Client: The target is a PAS domain S-box protein from Pseudomonas viridiflava.

Target sequence: LQLSEEKFAKAFHASPDGLTISRVRDGVILEVNEGFSRITGYTEKQCLERSTLDLGIWADLSERQAVIEHIKRHGSVHEFRTRIRGSEGNIRLCELSAHPVLIDGEGCLLTISRDVT

Starting minibinder: MTLKEAFEEAWDVVEKLEEETGEKIYIYLLPFYYDENGNTVFTFLFKTKNGKELGELTATLPKQ

Computed backbone of the complex, before any changes:
């Protein structure tokens, strides 16, 4: 990791908010923090190299599609409320915000999840 | 500035606050919003484990 990437990673993992970094081109999760794992019940190992579609955390796939379309059209999404299915089947109401970020020249998306149940 | 650079600045603040206080500092990220020029505004709050707020950092990101 380059020095600047190290600081980003440290800040990312120092946050209690549910954070993910995913690759825009295929939605694959590259990084999650402890906050995300606490909200969803999925460990980092269970999330990496998989998409949120593969994990099945979207309780309503039409909401996933709406988020994707909004990001494609506007570049980001702000405080989108959606229902997330956790690893034990429990449903949580979350606010999602997502913003593009460039990591090692790759277009990625930082997603911020807040449990508002 | 970029979102990555904003997080990097937030880490610099954590290091400074930890040195000054001797306590572990956590970053809380407020929901971002758009300003009148279409820029994205992020606010980082820096708190101790007990929830004492020690500062904030606001980062303005140009429209993508």
């Amino acid at each position: 990791l380059q020095l600047s990437e190290e600081k980003f990673a440290k800040a990312f993992h120092a946050s209690p908010d549910g954070l993910t970094i995913s690759r825009v081109r295929d939605g694959v999760i590259l990084e999650v923090n402890e906050g995300f794992s606490r909200i969803t019940g999925y460990t980092e190992k269970q999330c990496l190299e998989r998409s949120t579609l593969d994990l099945g955390i979207w309780a309503d796939l039409s909401e996933r599609q709406a988020v994707i379309e909004h990001i494609k059209r506007h570049g980001s999404v702000h405080e989108f409320r959606t229902r997330i299915r956790g690893s034990e089947g429990n449903i949580r109401l979350c606010e999602l915000s997502a913003h593009p970020v460039l990591i090692d020249g790759e277009g990625c998306l930082l997603t911020i999840s807040r449990d508002v149940t | 500035m970029t979102l990555k650079e904003a997080f990097e600045e937030a880490w610099d603040v954590v290091e400074k606050l930890e040195e000054e206080t001797g306590e572990k500092i956590y970053i809380y990220l407020l929901p971002f919003y758009y300003d009148e020029n279409g820029n994205t505004v992020f606010t980082f709050l820096f708190k101790t484990k007990n929830g004492k707020e020690l500062g904030e950092l606001t980062a303005t990101l140009p429209k993508q």

Consultant: Every structure described here, and every gain, loss or lack of change, is a computational estimate rather than a measurement.

Client: What does F7V/W11K do to the starting design?

Consultant: It is predicted to destabilize the complex severely. In the binder's first helix, F7 rests against target F8, A11, F12 and L110, while W11 covers target K7, K10 and A11. The variant has no reliable docking position. Removing both aromatic rings probably costs too much nonpolar surface, though their effects cannot be separated here.

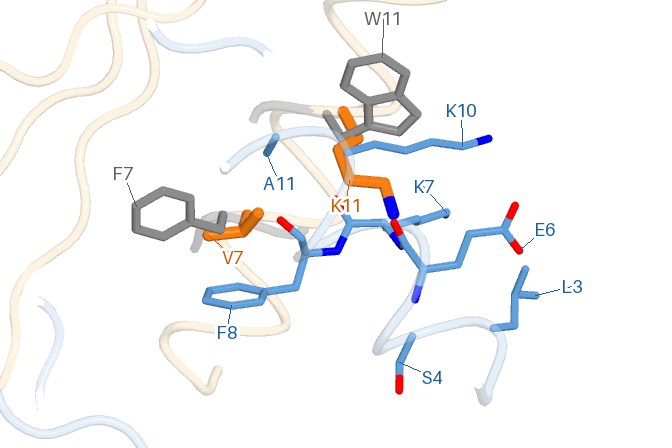
F7V/W11K overlaid on the earlier design's pose near target K7, F8, K10 and A11, with old side chains gray, new ones orange and target residues blue. Only one of the repeated predictions is pictured each time, with dashes for its possible hydrogen bonds; the text counts only contacts that most of the models share.

Client: What about I27L, in the binder's first strand?

Consultant: The modelled interface is essentially unchanged. Leucine keeps isoleucine's contact with target A11 and its backbone hydrogen bond to S15, although a backbone bond with A14 disappears. A similarly sized aliphatic group seems an adequate replacement. The starting design remains the incumbent.

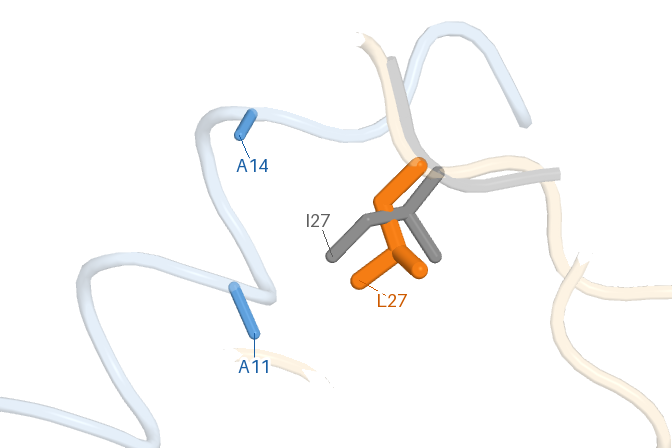
I27L beside target A11 and A14.

Client: How does L29V/F32K fare?

Consultant: The modelled interface deteriorates. In the first strand, valine still reaches target I112 but lacks leucine's backbone hydrogen bond to D17. In the following loop, F32 lies against target H78, S97 and A98 and bonds to H78 through its backbone, whereas lysine only grazes H78. Binder P31 picks up contact with H78, apparently too little compensation. Either substitution could be responsible.

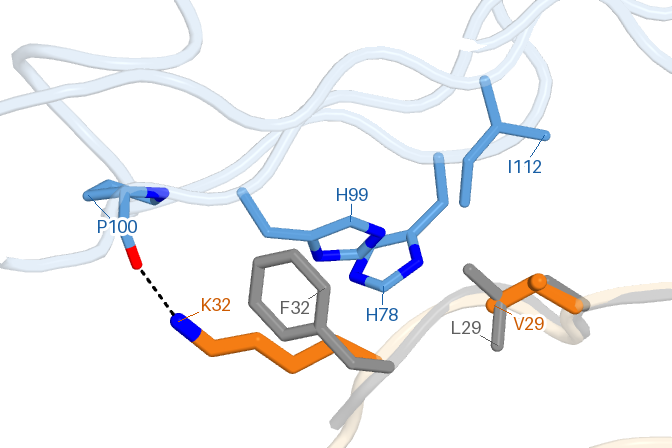
L29V/F32K near target H78, H99, P100 and I112, with the old binder overlaid on the new pose.

Client: And L29I/T40S?

Consultant: This pair is predicted to stabilize the complex. Isoleucine keeps the backbone bond to target D17 and leans on L19 instead of I112. In the binder's third strand, serine touches and hydrogen-bonds to target H99 just as threonine does, so the methyl group looks dispensable. The altered nonpolar fit at 29 might explain the gain, but neither substitution is isolated. Both carry forward in the new incumbent.

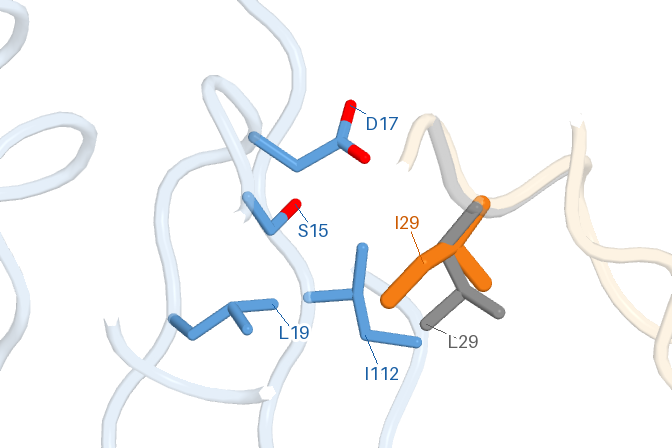
L29I among target S15, D17, L19 and I112.

Client: What happens with D12K/F32K?

Consultant: The modelled interface deteriorates sharply, with no dependable placement of the binder. The incumbent's helix residue D12 forms a salt bridge with target K7, and its F32 spreads across target V77, H78, S97, A98 and H99. The variant puts a positive charge where it could repel K7 and also removes the aromatic ring. Both changes may contribute.

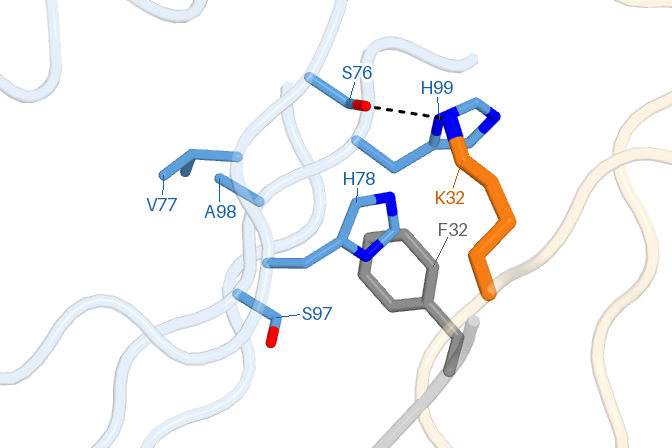
F32K with target S76, V77, H78, S97, A98 and H99.

Client: What is the result for I27S?

Consultant: It is predicted to destabilize the complex greatly. I27 sits against target A11 while its backbone bonds to S15, and with serine no convincing bound arrangement emerges. A small polar side chain presumably cannot supply the hydrophobic cover that holds this strand beside the target's helix.

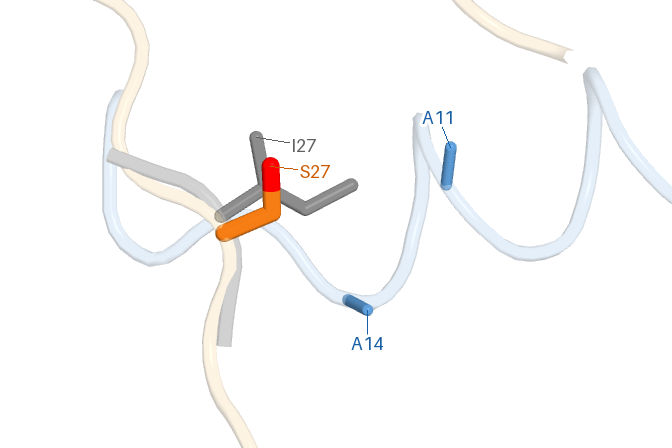
I27S next to target A11 and A14.

Client: Does K63R make a difference?

Consultant: The predicted effect is neutral. In the binder's tail, neither lysine nor arginine makes lasting contact with the target, and the charge is conserved. The incumbent stays.

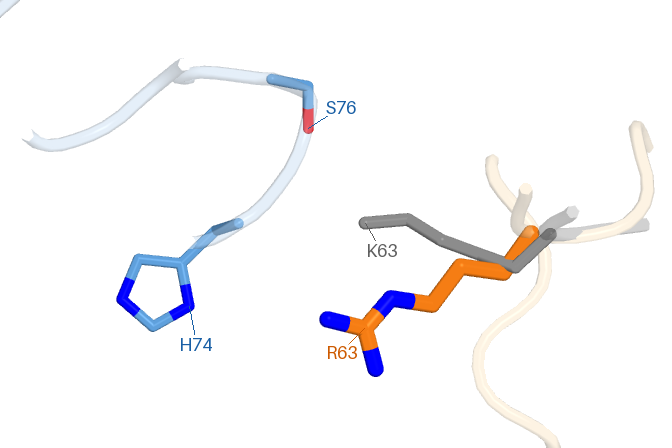
K63R with target H74 and S76.

Client: How about I27F?

Consultant: The modelled interface deteriorates. Phenylalanine retains the contact with target A11 and the backbone bond to S15, and also presses against S15. Those contacts do not explain the decline. Since leucine is tolerated, the ring may simply be too bulky or rigid for this spot.

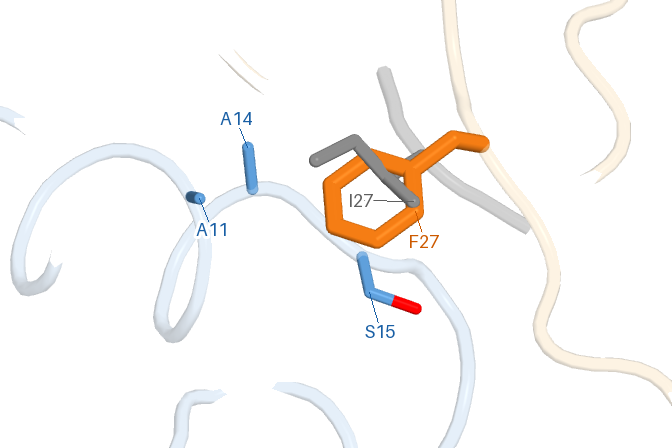
I27F beside target A11, A14 and S15.

Client: What comes of F32P?

Consultant: The modelled interface improves, and the binder settles into a different position. In place of phenylalanine's broad contact from target V77 to H99, proline nestles against H99 and I112 and makes a backbone hydrogen bond to H78. Binder P31 now meets H78 and S97, and binder Y34 bonds to the backbone of target G75. Meanwhile binder L3 leaves H99, and both L3 and F7 leave target L110. Proline restricts the backbone, so it may hold the loop in a shape that suits this surface. F32P joins L29I/T40S in the incumbent.

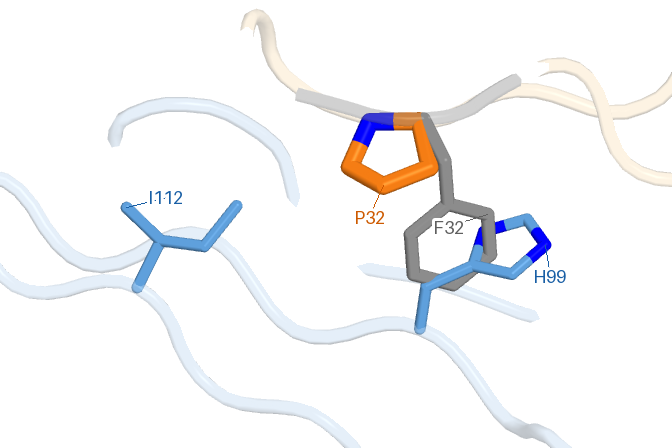
F32P near target H99 and I112, with the old binder overlaid on the new pose.

Client: What does P32F/Y34I give?

Consultant: It is predicted to destabilize the complex. Phenylalanine touches target H78, S97 and H99, but lacks proline's bond to H78 and contact with I112. In the second strand, Y34 lies against target G75 and H99 and bonds to the G75 backbone, while isoleucine, with no hydroxyl, merely brushes H78. Binder L3 and F7 regain their earlier contacts, but I29 loses target I112 and P31 loses H78 and S97. This looks like a return to the previous arrangement, so the separate cost of Y34I is unclear.

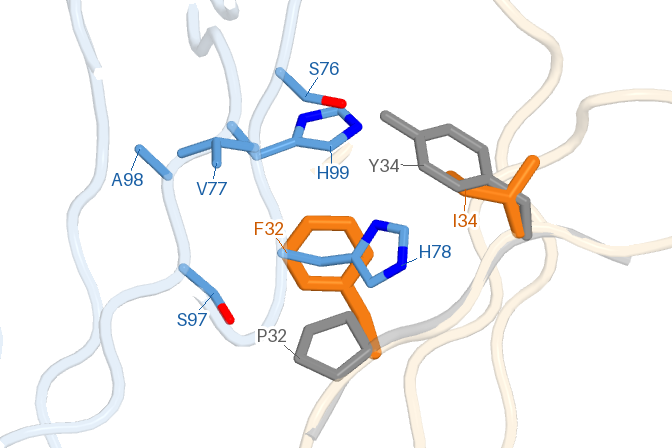
P32F/Y34I along target S76 to H78 and S97 to H99, with the old binder overlaid on the new pose.

Client: And W11K/Y33P?

Consultant: A large destabilization is predicted, and the binder finds no credible pose. The variant removes the tryptophan that covers target K7, K10 and A11. Binder Y33 only skims target H78 and H99, but proline there could distort the second strand. The pair does not show which matters more.

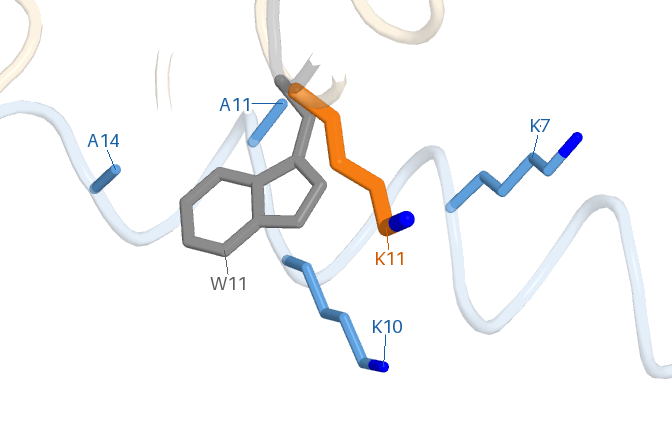
W11K with target K7, K10, A11 and A14.

Client: Where does I27T/P32L land?

Consultant: The modelled interface deteriorates markedly. Threonine preserves the backbone bonds with target A14 and S15, but trades isoleucine's nonpolar contact with A11 and A14 for hydrogen bonds to the backbone of A11 and S15. Leucine keeps the H78 bond and H99 contact but misses I112, and binder F42 comes away from target H99 and V101. Polarity at 27 is a plausible cause, given I27S, but losing the proline may matter too.

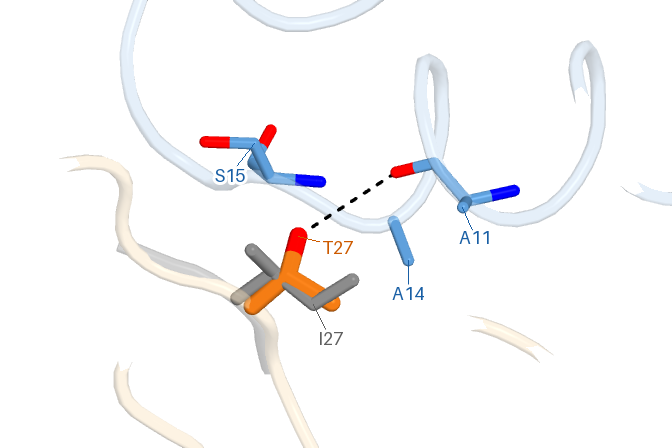
I27T beside target A11, A14 and S15.

Client: What does W11K do alone?

Consultant: By itself it is predicted to destabilize the complex strongly. Of tryptophan's partners, target K7, K10 and A11, lysine keeps only A11. The salt bridge from binder D12 to K7 breaks, binder E8 loses target F8, and I27 loses A11, although F7 gains target L19. The broad ring probably suits the hydrocarbon stems of the target's lysines, whereas another lysine brings like charges together.

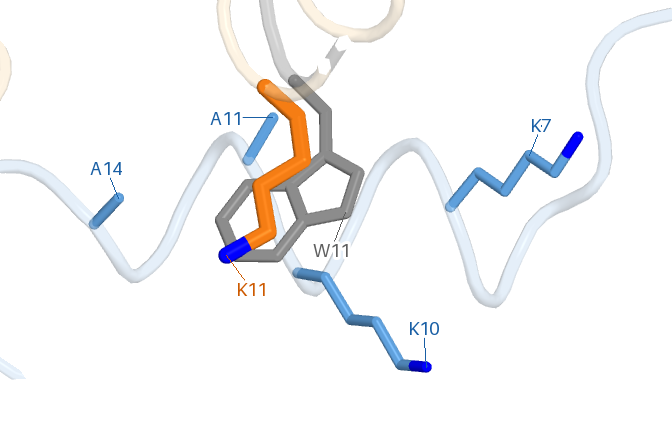
W11K among target K7, K10, A11 and A14.

Client: How does S40H turn out?

Consultant: The modelled interface deteriorates substantially. Histidine still touches target H99, but gives up serine's hydrogen bond to it, reaching instead to P100 and bonding to its backbone. Binder L3 regains target L110, while P31 loses S97 and Y34 loses H99. The larger side chain seems to disturb the fit around H99, which serine and threonine can both hydrogen-bond.

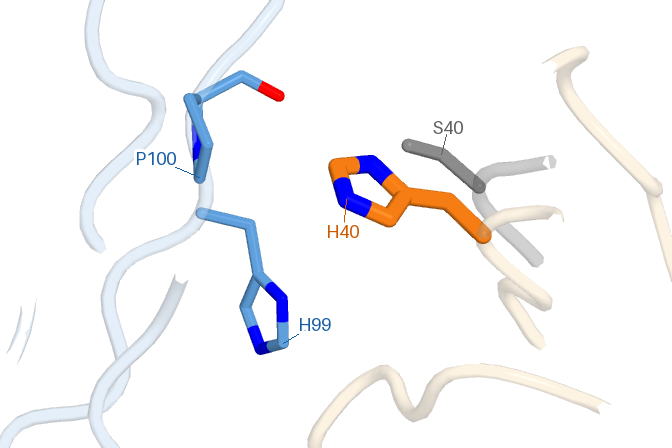
S40H beside target H99 and P100.

Client: What about Y28F?

Consultant: No appreciable change is predicted. Either ring in the binder's first strand rests on target P16, suggesting that the hydroxyl adds little. The incumbent keeps Y28.

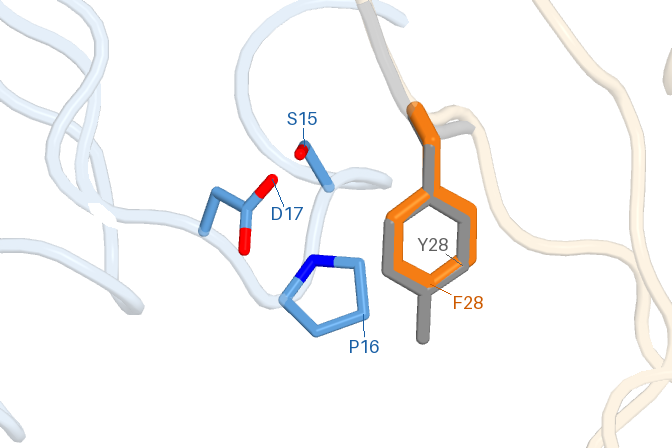
Y28F near target S15, P16 and D17.

Client: What is the effect of F7I?

Consultant: It is predicted to destabilize the complex. Phenylalanine spans target F8, A11 and F12, while isoleucine reaches only F8. Hydrophobicity alone seems insufficient, and this patch of the target's helix probably needs the ring's reach.

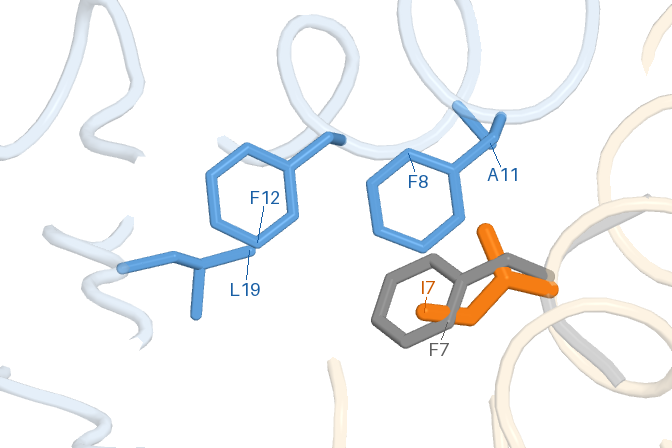
F7I with target F8, A11, F12 and L19.

Client: And F7T?

Consultant: Here the modelled interface deteriorates steeply. Threonine touches target K7 and F8 but loses phenylalanine's hold on A11 and F12. It is both small and polar, which may be why it costs more than isoleucine on this nonpolar patch.

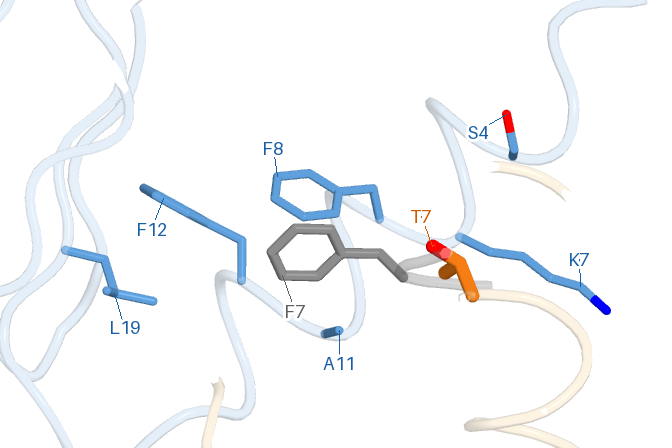
F7T with target S4, K7, F8, A11, F12 and L19.

Client: What does L3F/I27R do?

Consultant: The prediction is a severe destabilization, with no trustworthy binding geometry. In the incumbent, L3 near the start of the helix contacts target V101, and I27 fits against A11 and A14. A long, charged arginine probably suits those alanines poorly, in line with the other results at 27, but the contribution of L3F is unknown.

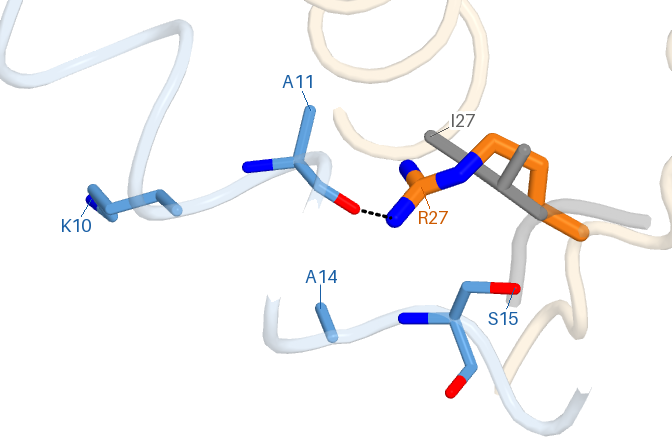
I27R near target K10, A11, A14 and S15.

Client: Which design is best overall?

Consultant: The incumbent carrying L29I/F32P/T40S, which is predicted to form a much more stable complex than the starting design, with a confidently modelled interface.

Final sequence: MTLKEAFEEAWDVVEKLEEETGEKIYIYILPPYYDENGNSVFTFLFKTKNGKELGELTATLPKQ

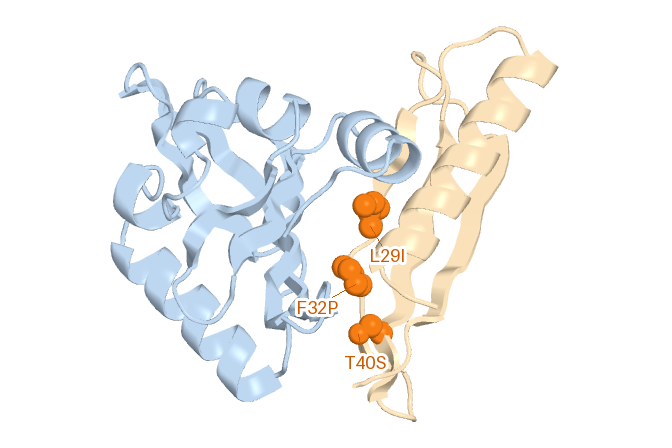
The whole final complex, with the target pale blue, the binder pale orange and side chains that differ from the start as orange spheres.

Client: So what does this target want from a binder?

Consultant: Against the target's helix, the predictions favor large aromatics: binder F7 over target F8, A11 and F12, and binder W11 across target K7, K10 and A11. They also favor a medium aliphatic residue at binder 27, isoleucine or leucine, with its backbone bonded to target S15. Next door, either tyrosine or phenylalanine at 28 serves against target P16.

On the target's sheet and neighboring loop, they favor proline at binder 32, bonded to target H78 and tucked against H99 and I112, and a small hydroxyl side chain at 40 for H99. Binder I29 against target L19 and I112 belongs to the best design, though its benefit appears only together with S40. Binder D12, paired with target K7, and Y34, bonded to target G75, look worth keeping, but are only ever replaced alongside other substitutions.

The predictions argue against smaller or polar residues at binder 7, lysine at 11, polar or bulky residues at 27, and histidine at 40. Throughout, they favor a side chain whose size and polarity match its site over one that merely adds a contact or hydrogen bond.